The target was a bacterial GDP-mannose 4,6-dehydratase.

Target sequence: MSPPVALISGITGQTGAYLAHRLLQKGHKVVGGTRDASSSDRSRLKRLGVDGDLELLSLAPADFRSVIQCVRKVRPDQIYYLAGQTSVGLSFEQPFESIESIAVGTLNLLEAIRLLGEDIRFFSAGSSECFGNSLVFPLTEESPMRPVSPYAVAKCAAFWSTVNYRQAYGLFACTGILSNHESPLRPDRFVTRKIISSLRSIQAGDADKLTLGNLDIWRDWGWAPDYVEAIDLIMSADNADDYLIASGHTHSLREFLSIACRLAGLDEDQIISSDPGLYRPSELNTIELDPSKIRQQLGWSSTLPFETMVERLYHEELF

Starting minibinder sequence: GLRTFEIFYDFAGVEYAAEEVYDVDDDDPDPSDDVMKRYIVYLDAERRARGLPAEEFNVLMMVRQ

Predicted starting complex, target first:
């Protein structure tokens, strides 16, 4: 029996690297699609010990000819479209690039599957950012999509394209609506990652203080290996559907900081520089997510306690 | 003198990071509070210019490079 073949676009990112690791452990053949395979940053794959167990190929999702050539060459059983989820910071400056990399890329992959073979299963990495200004918590898969950025608009378009192709053509096409997920592989442009590295700098005597703003934001942060398990369960299910992937537990950035300072052996009162009088209440300061659908239909839940997750981040534990 | 700051902010539930350059007083041992205030003013102006609600952002952290 030949192993299932998985094509992962975005394989060098946090989610992609953990997914590659999991699928390789299950005996899948894993191929990564990147815009420039020869110059891709493979550091996350190396840290997980899987860099030598997979192949990277060139894939430009916004170029339909590139998509067709890649899918025909790889002959995948599964396609995971994870690319573009980390380009939010540029979407206000480059809105067409966001639409091309996220929305057009998704549509090109769906259309390639339709034209070449209906047996290919498709996963789109959605984003809880699609909910935007939706203010009725907790959020579910049925919550209104009210995007407030070009990135979120593009993710909404990708979501509805995936739904349309599933319904109109009978494709096994799914969106996992991903919320914040953490690991030592998360990019250092995220505040949780930067807090930890800044505490390390204070411990080393290279810095004296953290300059922090509003710590009273409340978010649902989950553990990235758990979310990859959710993705795998979605793609292994009997029926295609869309699922919100979240821990279901909401914590403050203040709680994150307190745990991290305790782990570092630092007194947060002595190292924090901030002016809380500059911060204004917002209806989006607290975001709650309800992952009941994926729990009830697929038996998945995130069970890692928040403090344990912070401990793993602090100690650079990949699992 | 000119100094580079990495700024982490939340807008409408979405986290961003930016690099900005500010002219700070070289005699100020910790210019970060002043830079944060200036960035908040700057970000409010940019968001109003784009027609975006000002109250949907939070600066989370600032790191001098």
């Amino acid at each position: 029996m030949s192993p299932p073949v998985a094509l992962i676009s975005g394989i060098t990112g946090q989610t992609g690297a953990y997914l590659a690791h999991r699928l390789l452990q299950k005996g899948h053949k894993v191929v990564g699609g990147t815009r420039d395979a020869s110059s891709s940053d493979r550091s996350r794959l190396k840290r997980l010990g899987v860099d030598g167990d997979l192949e990277l190929l060139s894939l430009a999702p916004a170029d339909f000819r590139s998509v067709i050539q890649c899918v025909r060459k790889v002959r995948p059983d599964q396609i995971y479209y994870l690319a573009g989820q980390t380009s939010v910071g540029l979407s206000f400056e480059q809105p067409f690039e966001s639409i091309e990399s996220i929305a057009v890329g998704t549509l090109n992959l769906l259309e390639a599957i339709r034209l070449l073979g209906e047996d290919i299963r498709f996963f789109s990495a959605g984003s809880s950012e699609c909910f935007g200004n939706s203010l009725v918590f907790p959020l579910t898969e049925e919550s209104p999509m009210r995007p407030v950025s070009p990135y979120a608009v593009a993710k909404c378009a990708a979501f509805w394209s995936t739904v349309n192709y599933r319904q109109a053509y009978g494709l096994f096409a799914c969106t996992g609506i991903l919320s914040n997920h953490e690991s030592p592989l998360r990019p250092d442009r995220f505040v949780t990652r930067k807090i930890i590295s800044s505490l390390r700098s204070i411990q080393a005597g290279d810095a004296d203080k953290l300059t922090l703003g509003n710590l009273d934001i409340w978010r649902d942060w989950g553990w990235a290996p758990d979310y990859v398990e959710a993705i795998d369960l979605i793609m292994s299910a009997d029926n295609a559907d869309d699922y919100l992937i979240a821990s279901g537990h909401t914590h403050s950035l203040r709680e994150f900081l307190s745990i991290a300072c305790r782990l570092a052996g630092l007194d947060e009162d002595q190292i924090i520089s901030s002016d809380p009088g500059l911060y204004r209440p917002s209806e989006l300061n607290t975001i709650e997510l309800d992952p009941s659908k994926i729990r009830q239909q697929l038996g998945w839940s995130s069970t890692l306690p928040f403090e344990t997750m912070v401990e793993r981040l602090y100690h650079e534990e990949l699992f | 003198g000119l100094r580079t700051f990495e700024i982490f902010y939340d807008f409408a539930g979405v986290e961003y990071a930016a690099e900005e350059v500010y002219d700070v007083d070289d005699d100020d041992p910790d210019p970060s509070d002043d830079v944060m205030k200036r960035y908040i003013v700057y970000l409010d102006a940019e968001r109003r210019a784009r027609g975006l609600p000002a109250e949907e952002f939070n600066v989370l952290m600032m790191v001098r490079q």

All complexes were modeled, and the binding outcomes drawn from them are predictions, not measurements.

The first variant carried K37W in the binder's helix, where Lys37 formed a salt bridge with target Asp275 and lay against Leu278. Compared with the starting design, which served as the initial reference, the edit was predicted to be harmless but brought no gain. Trp37 rested on target Tyr279 instead, while binder Asp30 lost its hydrogen bond to target Ser273 and binder Met36 left target Gly213. The new aromatic contact may have offset these losses. The reference was kept.

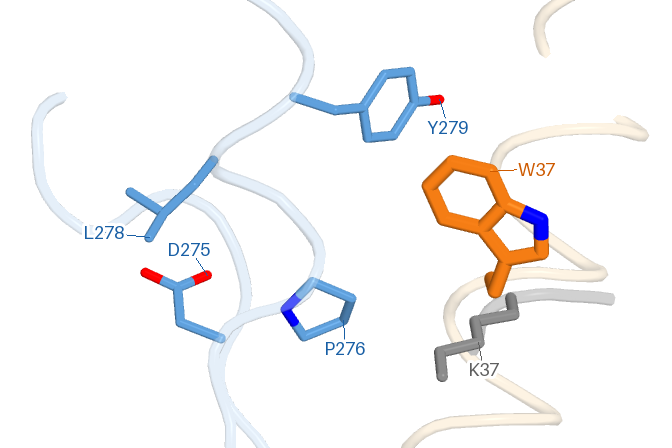
K37W near target Asp275, Leu278 and Tyr279, with the old side chain in gray, the new one in orange and target residues in blue. In every panel, a dashed line is a polar contact in that particular model; the discussion ignores those that don't recur across predictions.

The next variant combined E15A and R50E. Glu15, on the binder's second strand, touched target Phe190 and Val191 and hydrogen-bonded to the Val191 backbone; Arg50, on its helix, leaned on target Phe92. The pair was predicted to weaken binding severely and was dropped. No reliable pose emerged. Alanine could not have kept the side-chain hydrogen bond, and R50E reversed a charge, so either edit could have been responsible.

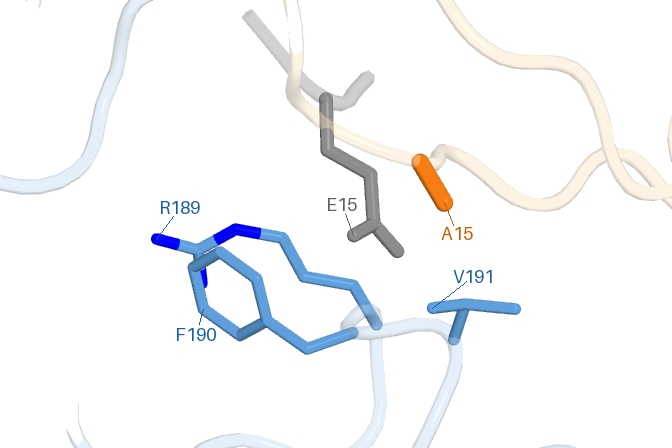
E15A beside target Arg189, Phe190 and Val191.

F8D, F11I and Y16L replaced aromatic residues on the binder's first two strands. Phe8 had nestled against target Arg189, Phe190, Val191 and Lys194, Phe11 against target Phe92, and Tyr16 against target Val88 and Gly89. This set was predicted to be highly damaging and was discarded. The binder could not be placed with confidence. A short, charged aspartate seemed poorly suited to the surface that Phe8 had covered, although its effect was not isolated.

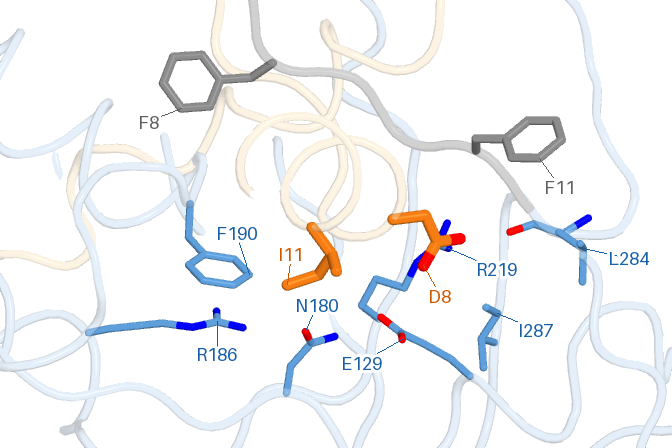
F8D and F11I, with the variant laid onto the earlier design's pose, near target Glu129, Phe190, Arg219 and Leu284.

A12T changed a binder loop residue whose methyl group touched target Val148. The edit was predicted to diminish binding sharply, so Ala12 stayed. With no trustworthy bound arrangement to inspect, the reason could only be inferred: the loop may have lacked room for a larger residue, or needed a backbone shape that branched threonine disfavors.

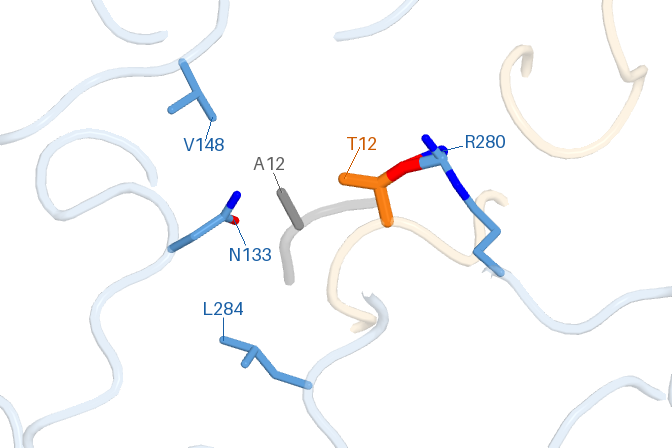
A12T among target Asn133, Val148, Arg280 and Leu284.

F8Y added a hydroxyl to the first-strand ring that lay on target Arg189, Phe190, Val191 and Lys194. It was predicted to be tolerated, with binding about unchanged. Binder Tyr8 kept the same partners, which suggested that the ring did the work and the hydroxyl mattered little. The reference retained Phe8.

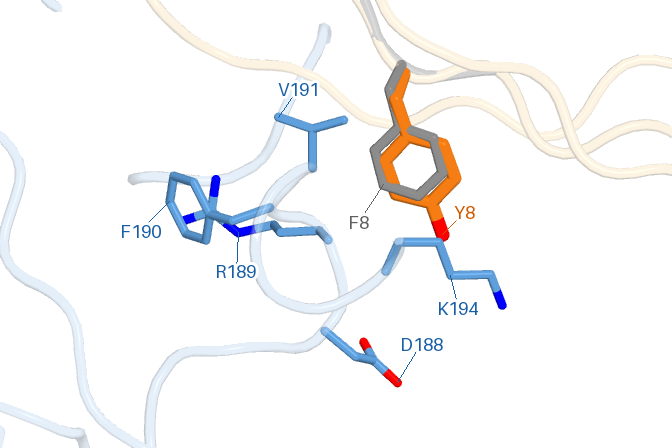
F8Y against target Arg189, Phe190, Val191 and Lys194.

A12L was then paired with D33M. Binder Ala12 contacted target Val148, whereas Asp33, in the binder's helix, only grazed target Thr211, Ser273 and Ser274. The combination was predicted to be very harmful and was not kept. It gave no dependable pose. Together with A12T, this hinted that position 12 needed a small residue, though a contribution from D33M could not be excluded.

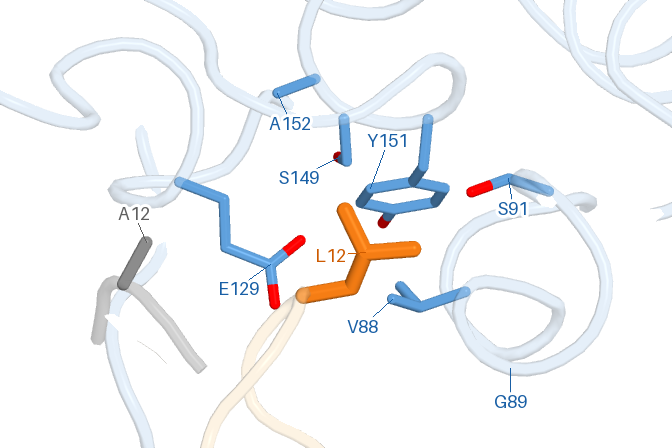
A12L, with the variant overlaid on the earlier design's pose, near target Val88, Gly89, Glu129 and Ser149.

M62V altered the binder's third strand, where Met62 lay against target Thr211 and shared a backbone-to-backbone hydrogen bond with it. The edit was predicted to strengthen binding greatly, and this variant became the reference. Val62 preserved both interactions, and binder Tyr16 gained a hydrogen bond to the backbone of target Gly89. Those contacts hardly explained so large an effect. Valine favors strand geometry, so it may have steadied the segment that paired with the target's backbone.

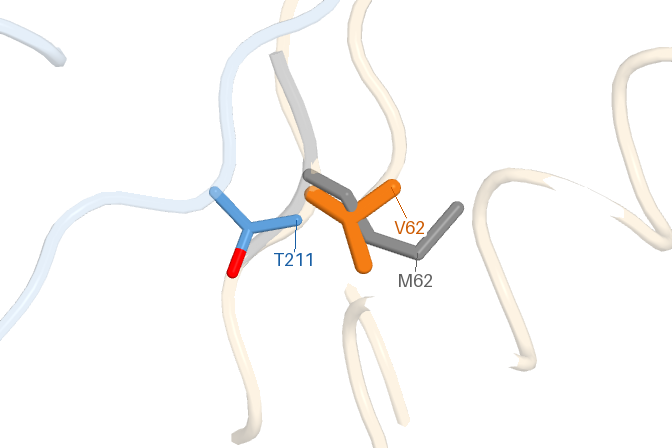
M62V next to target Thr211.

Another variant brought together D33L, E56R and M61L. In the new reference, binder Asp33 hydrogen-bonded to target Ser273 and touched Ser274. Glu56, in a binder loop, brushed target Asn133 and Val148, and third-strand Met61 sat among target Val191, Lys194, Ile195 and Leu212. The set was predicted to be neutral, leaving the reference in place.

Leu33 met target Thr211 and Ser274, Arg56 hydrogen-bonded to target Asn133, and Leu61 exchanged target Ile195 for Leu210. Binder Glu55 moved from the like-charged target Glu283 to Ser282, and binder Phe57 reached target Arg280. However, binder Tyr16 lost its hydrogen bond and binder Asn58 left target Ile217. Gains and losses may have canceled.

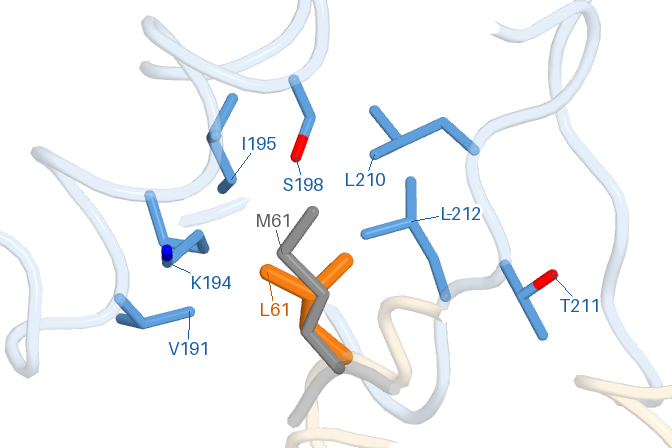
M61L among target Val191, Lys194, Ile195, Leu210 and Leu212.

D33N removed the charge from the binder helix residue that hydrogen-bonded to target Ser273 and touched Ser274. This edit was predicted to be harmless, without benefit, and was not adopted. Asn33 held the bond to target Ser273 but left Ser274, and binder Tyr16 lost its bond to target Gly89. A negative charge at position 33 appeared dispensable.

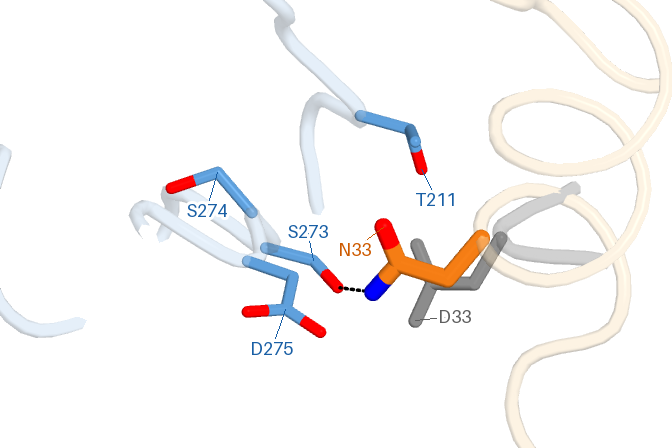
D33N near target Thr211, Ser273, Ser274 and Asp275.

E6Y and E55L each replaced a binder glutamate. Glu6, on the first strand, made a salt bridge with target Lys194, while Glu55, in a loop, sat close to the similarly charged target Glu283. Together they were predicted to weaken binding and were set aside. Tyr6 found no lasting partner, and Leu55 settled on target Val148. Target Arg280 gained salt bridges with binder Asp44 and Glu56 but also came near the positive binder Arg47, and binder Tyr16 lost its hydrogen bond. Losing the Glu6 salt bridge plausibly outweighed any relief of repulsion, although the edits were not separated.

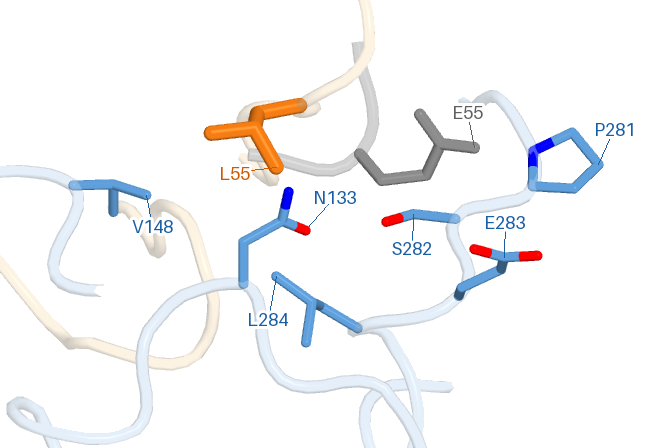
E55L with target Val148, Ser282, Glu283 and Leu284.

Y16Q came with M61F. Binder Tyr16 lay on target Val88 and Gly89 and bonded to the Gly89 backbone; binder Met61 occupied the site lined by target Val191, Lys194, Ile195 and Leu212. The variant was predicted to be harmful, and the reference stood. Gln16 kept the hydrogen bond and the contact with target Val88. Phe61 additionally reached target Ser198, Leu210 and Thr211, and binder Asn58 rested against target Asn214. Despite the broader contact, a rigid ring may have fitted less comfortably than flexible methionine, or the loss of the tyrosine ring may have been costly.

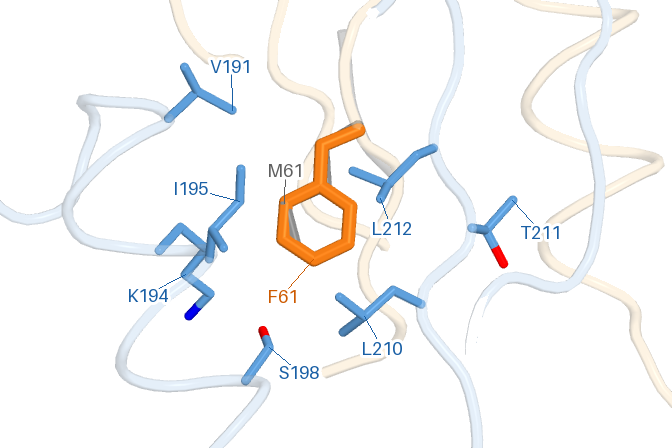
M61F surrounded by target Val191, Ile195, Ser198, Leu210 and Leu212.

V14W and L60N were made together. On the binder's second strand, Val14 touched target Glu129. On its third, Leu60 contacted target Val191 and Ile217 and paired through its backbone with Gly213. The edits were predicted to diminish binding drastically, and neither was retained. Modeling did not settle on a credible complex. Tryptophan may have been too bulky, asparagine too polar for a hydrophobic patch, or both.

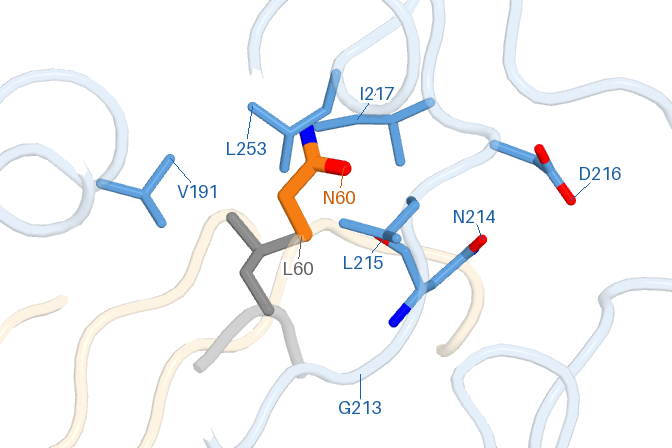
L60N, with the variant placed on the earlier design's pose, near target Val191, Gly213, Ile217 and Leu253.

D33M and E56R were next tried as a pair. Binder Asp33 engaged target Ser273 and Ser274, and binder Glu56 scarcely reached target Asn133 and Val148. The pair was predicted to boost binding, and both edits entered the reference. Met33 gave up the hydrogen bond but stretched across target Thr211, Ser274 and Asp275, while Arg56 lay along target Leu135 and Leu284. Binder Glu55 moved away from target Glu283 onto Ser282 and Leu284.

Longer side chains covering more surface, together with reduced repulsion, might have accounted for the gain, though neither edit could be credited alone. The result also pointed toward A12L as the main liability in the earlier variant containing D33M.

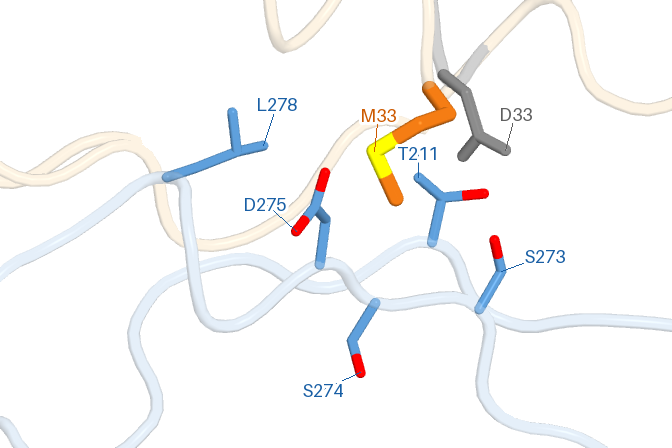
D33M alongside target Thr211, Ser273, Ser274 and Asp275.

A17L, S32E and R47L followed. Ala17, on the binder's second strand, touched target Arg189. In the binder's helix, Ser32 touched target Thr211, and Arg47 had no consistent target partner. The set was predicted to be advantageous and was carried into the reference. Leu17 and Glu32 kept their predecessors' partners, and Leu47 just skimmed target Leu90. Binder Phe11, Ala12 and Tyr16 gained contacts with target Val148, Gly132 and Leu90, respectively, while binder Glu55 left target Ser282 and binder Arg56 left target Leu284. Leu17 may have covered more of the target arginine's aliphatic stem, but the edits' individual contributions remained unresolved.

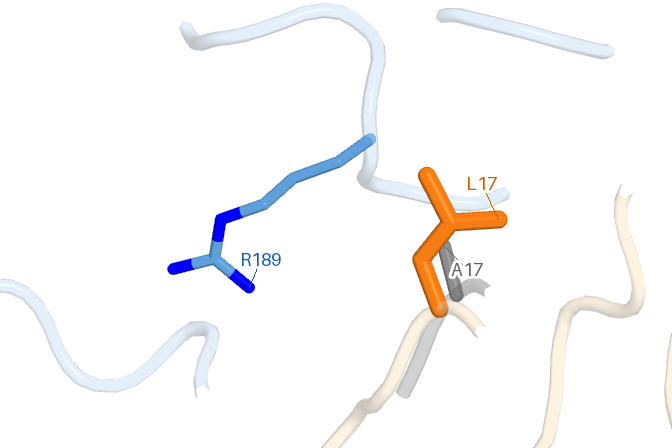
A17L beside target Arg189.

M61E placed a carboxylate on the binder's third strand, where Met61 contacted target Val191, Lys194, Ile195 and Leu212. It was predicted to be damaging, so methionine stayed. Glu61 hydrogen-bonded to target Ser198 and still touched Leu212 but lost the other contacts. The new bond probably could not repay the cost of putting a charge in a largely nonpolar site.

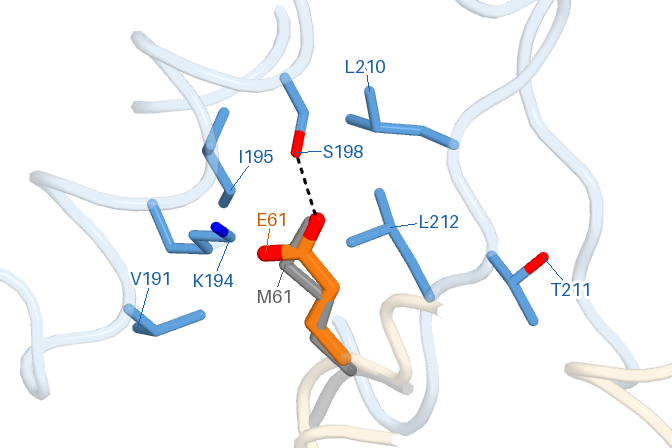
M61E among target Val191, Lys194, Ile195, Ser198 and Leu212.

The best design overall carried A17L, S32E, D33M, R47L, E56R and M62V. Together these edits were predicted to strengthen binding greatly over the start, and the interface was modeled with confidence.

Final sequence: GLRTFEIFYDFAGVEYLAEEVYDVDDDDPDPEMDVMKRYIVYLDAELRARGLPAERFNVLMVVRQ

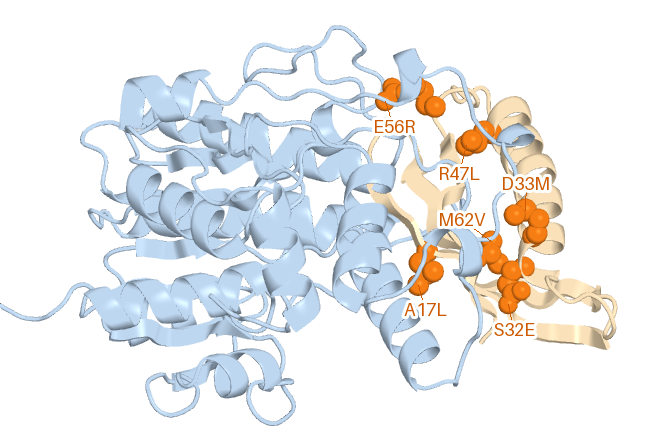
The whole final complex, with the target in pale blue, the binder in pale orange and side chains that differ from the start as orange spheres.

For this target, the predictions favored a binder whose third strand paired, through the backbones of residues 59, 60 and 62, with target Asn214, Gly213 and Thr211. Strand-forming valine was strongly preferred to methionine at 62. Binder Leu60 and Met61 covered the nonpolar surface around target Val191, with leucine at 61 tolerated in one combination. Beside them, the favored binder had an aromatic ring at 8, Glu6 paired with target Lys194, and Glu15 bonded to the target backbone. It also kept a small alanine at loop position 12. Met33 with Arg56, and Leu17 with Glu32 and Leu47, were favored as groups.

The predictions argued most directly against threonine at binder position 12 and a negative charge at 61. On the less certain evidence of combined edits, they also disfavored bulkier residues at 12, 14 or 61, polar replacements at 8 or 60, and removal of the glutamates at 6 and 15.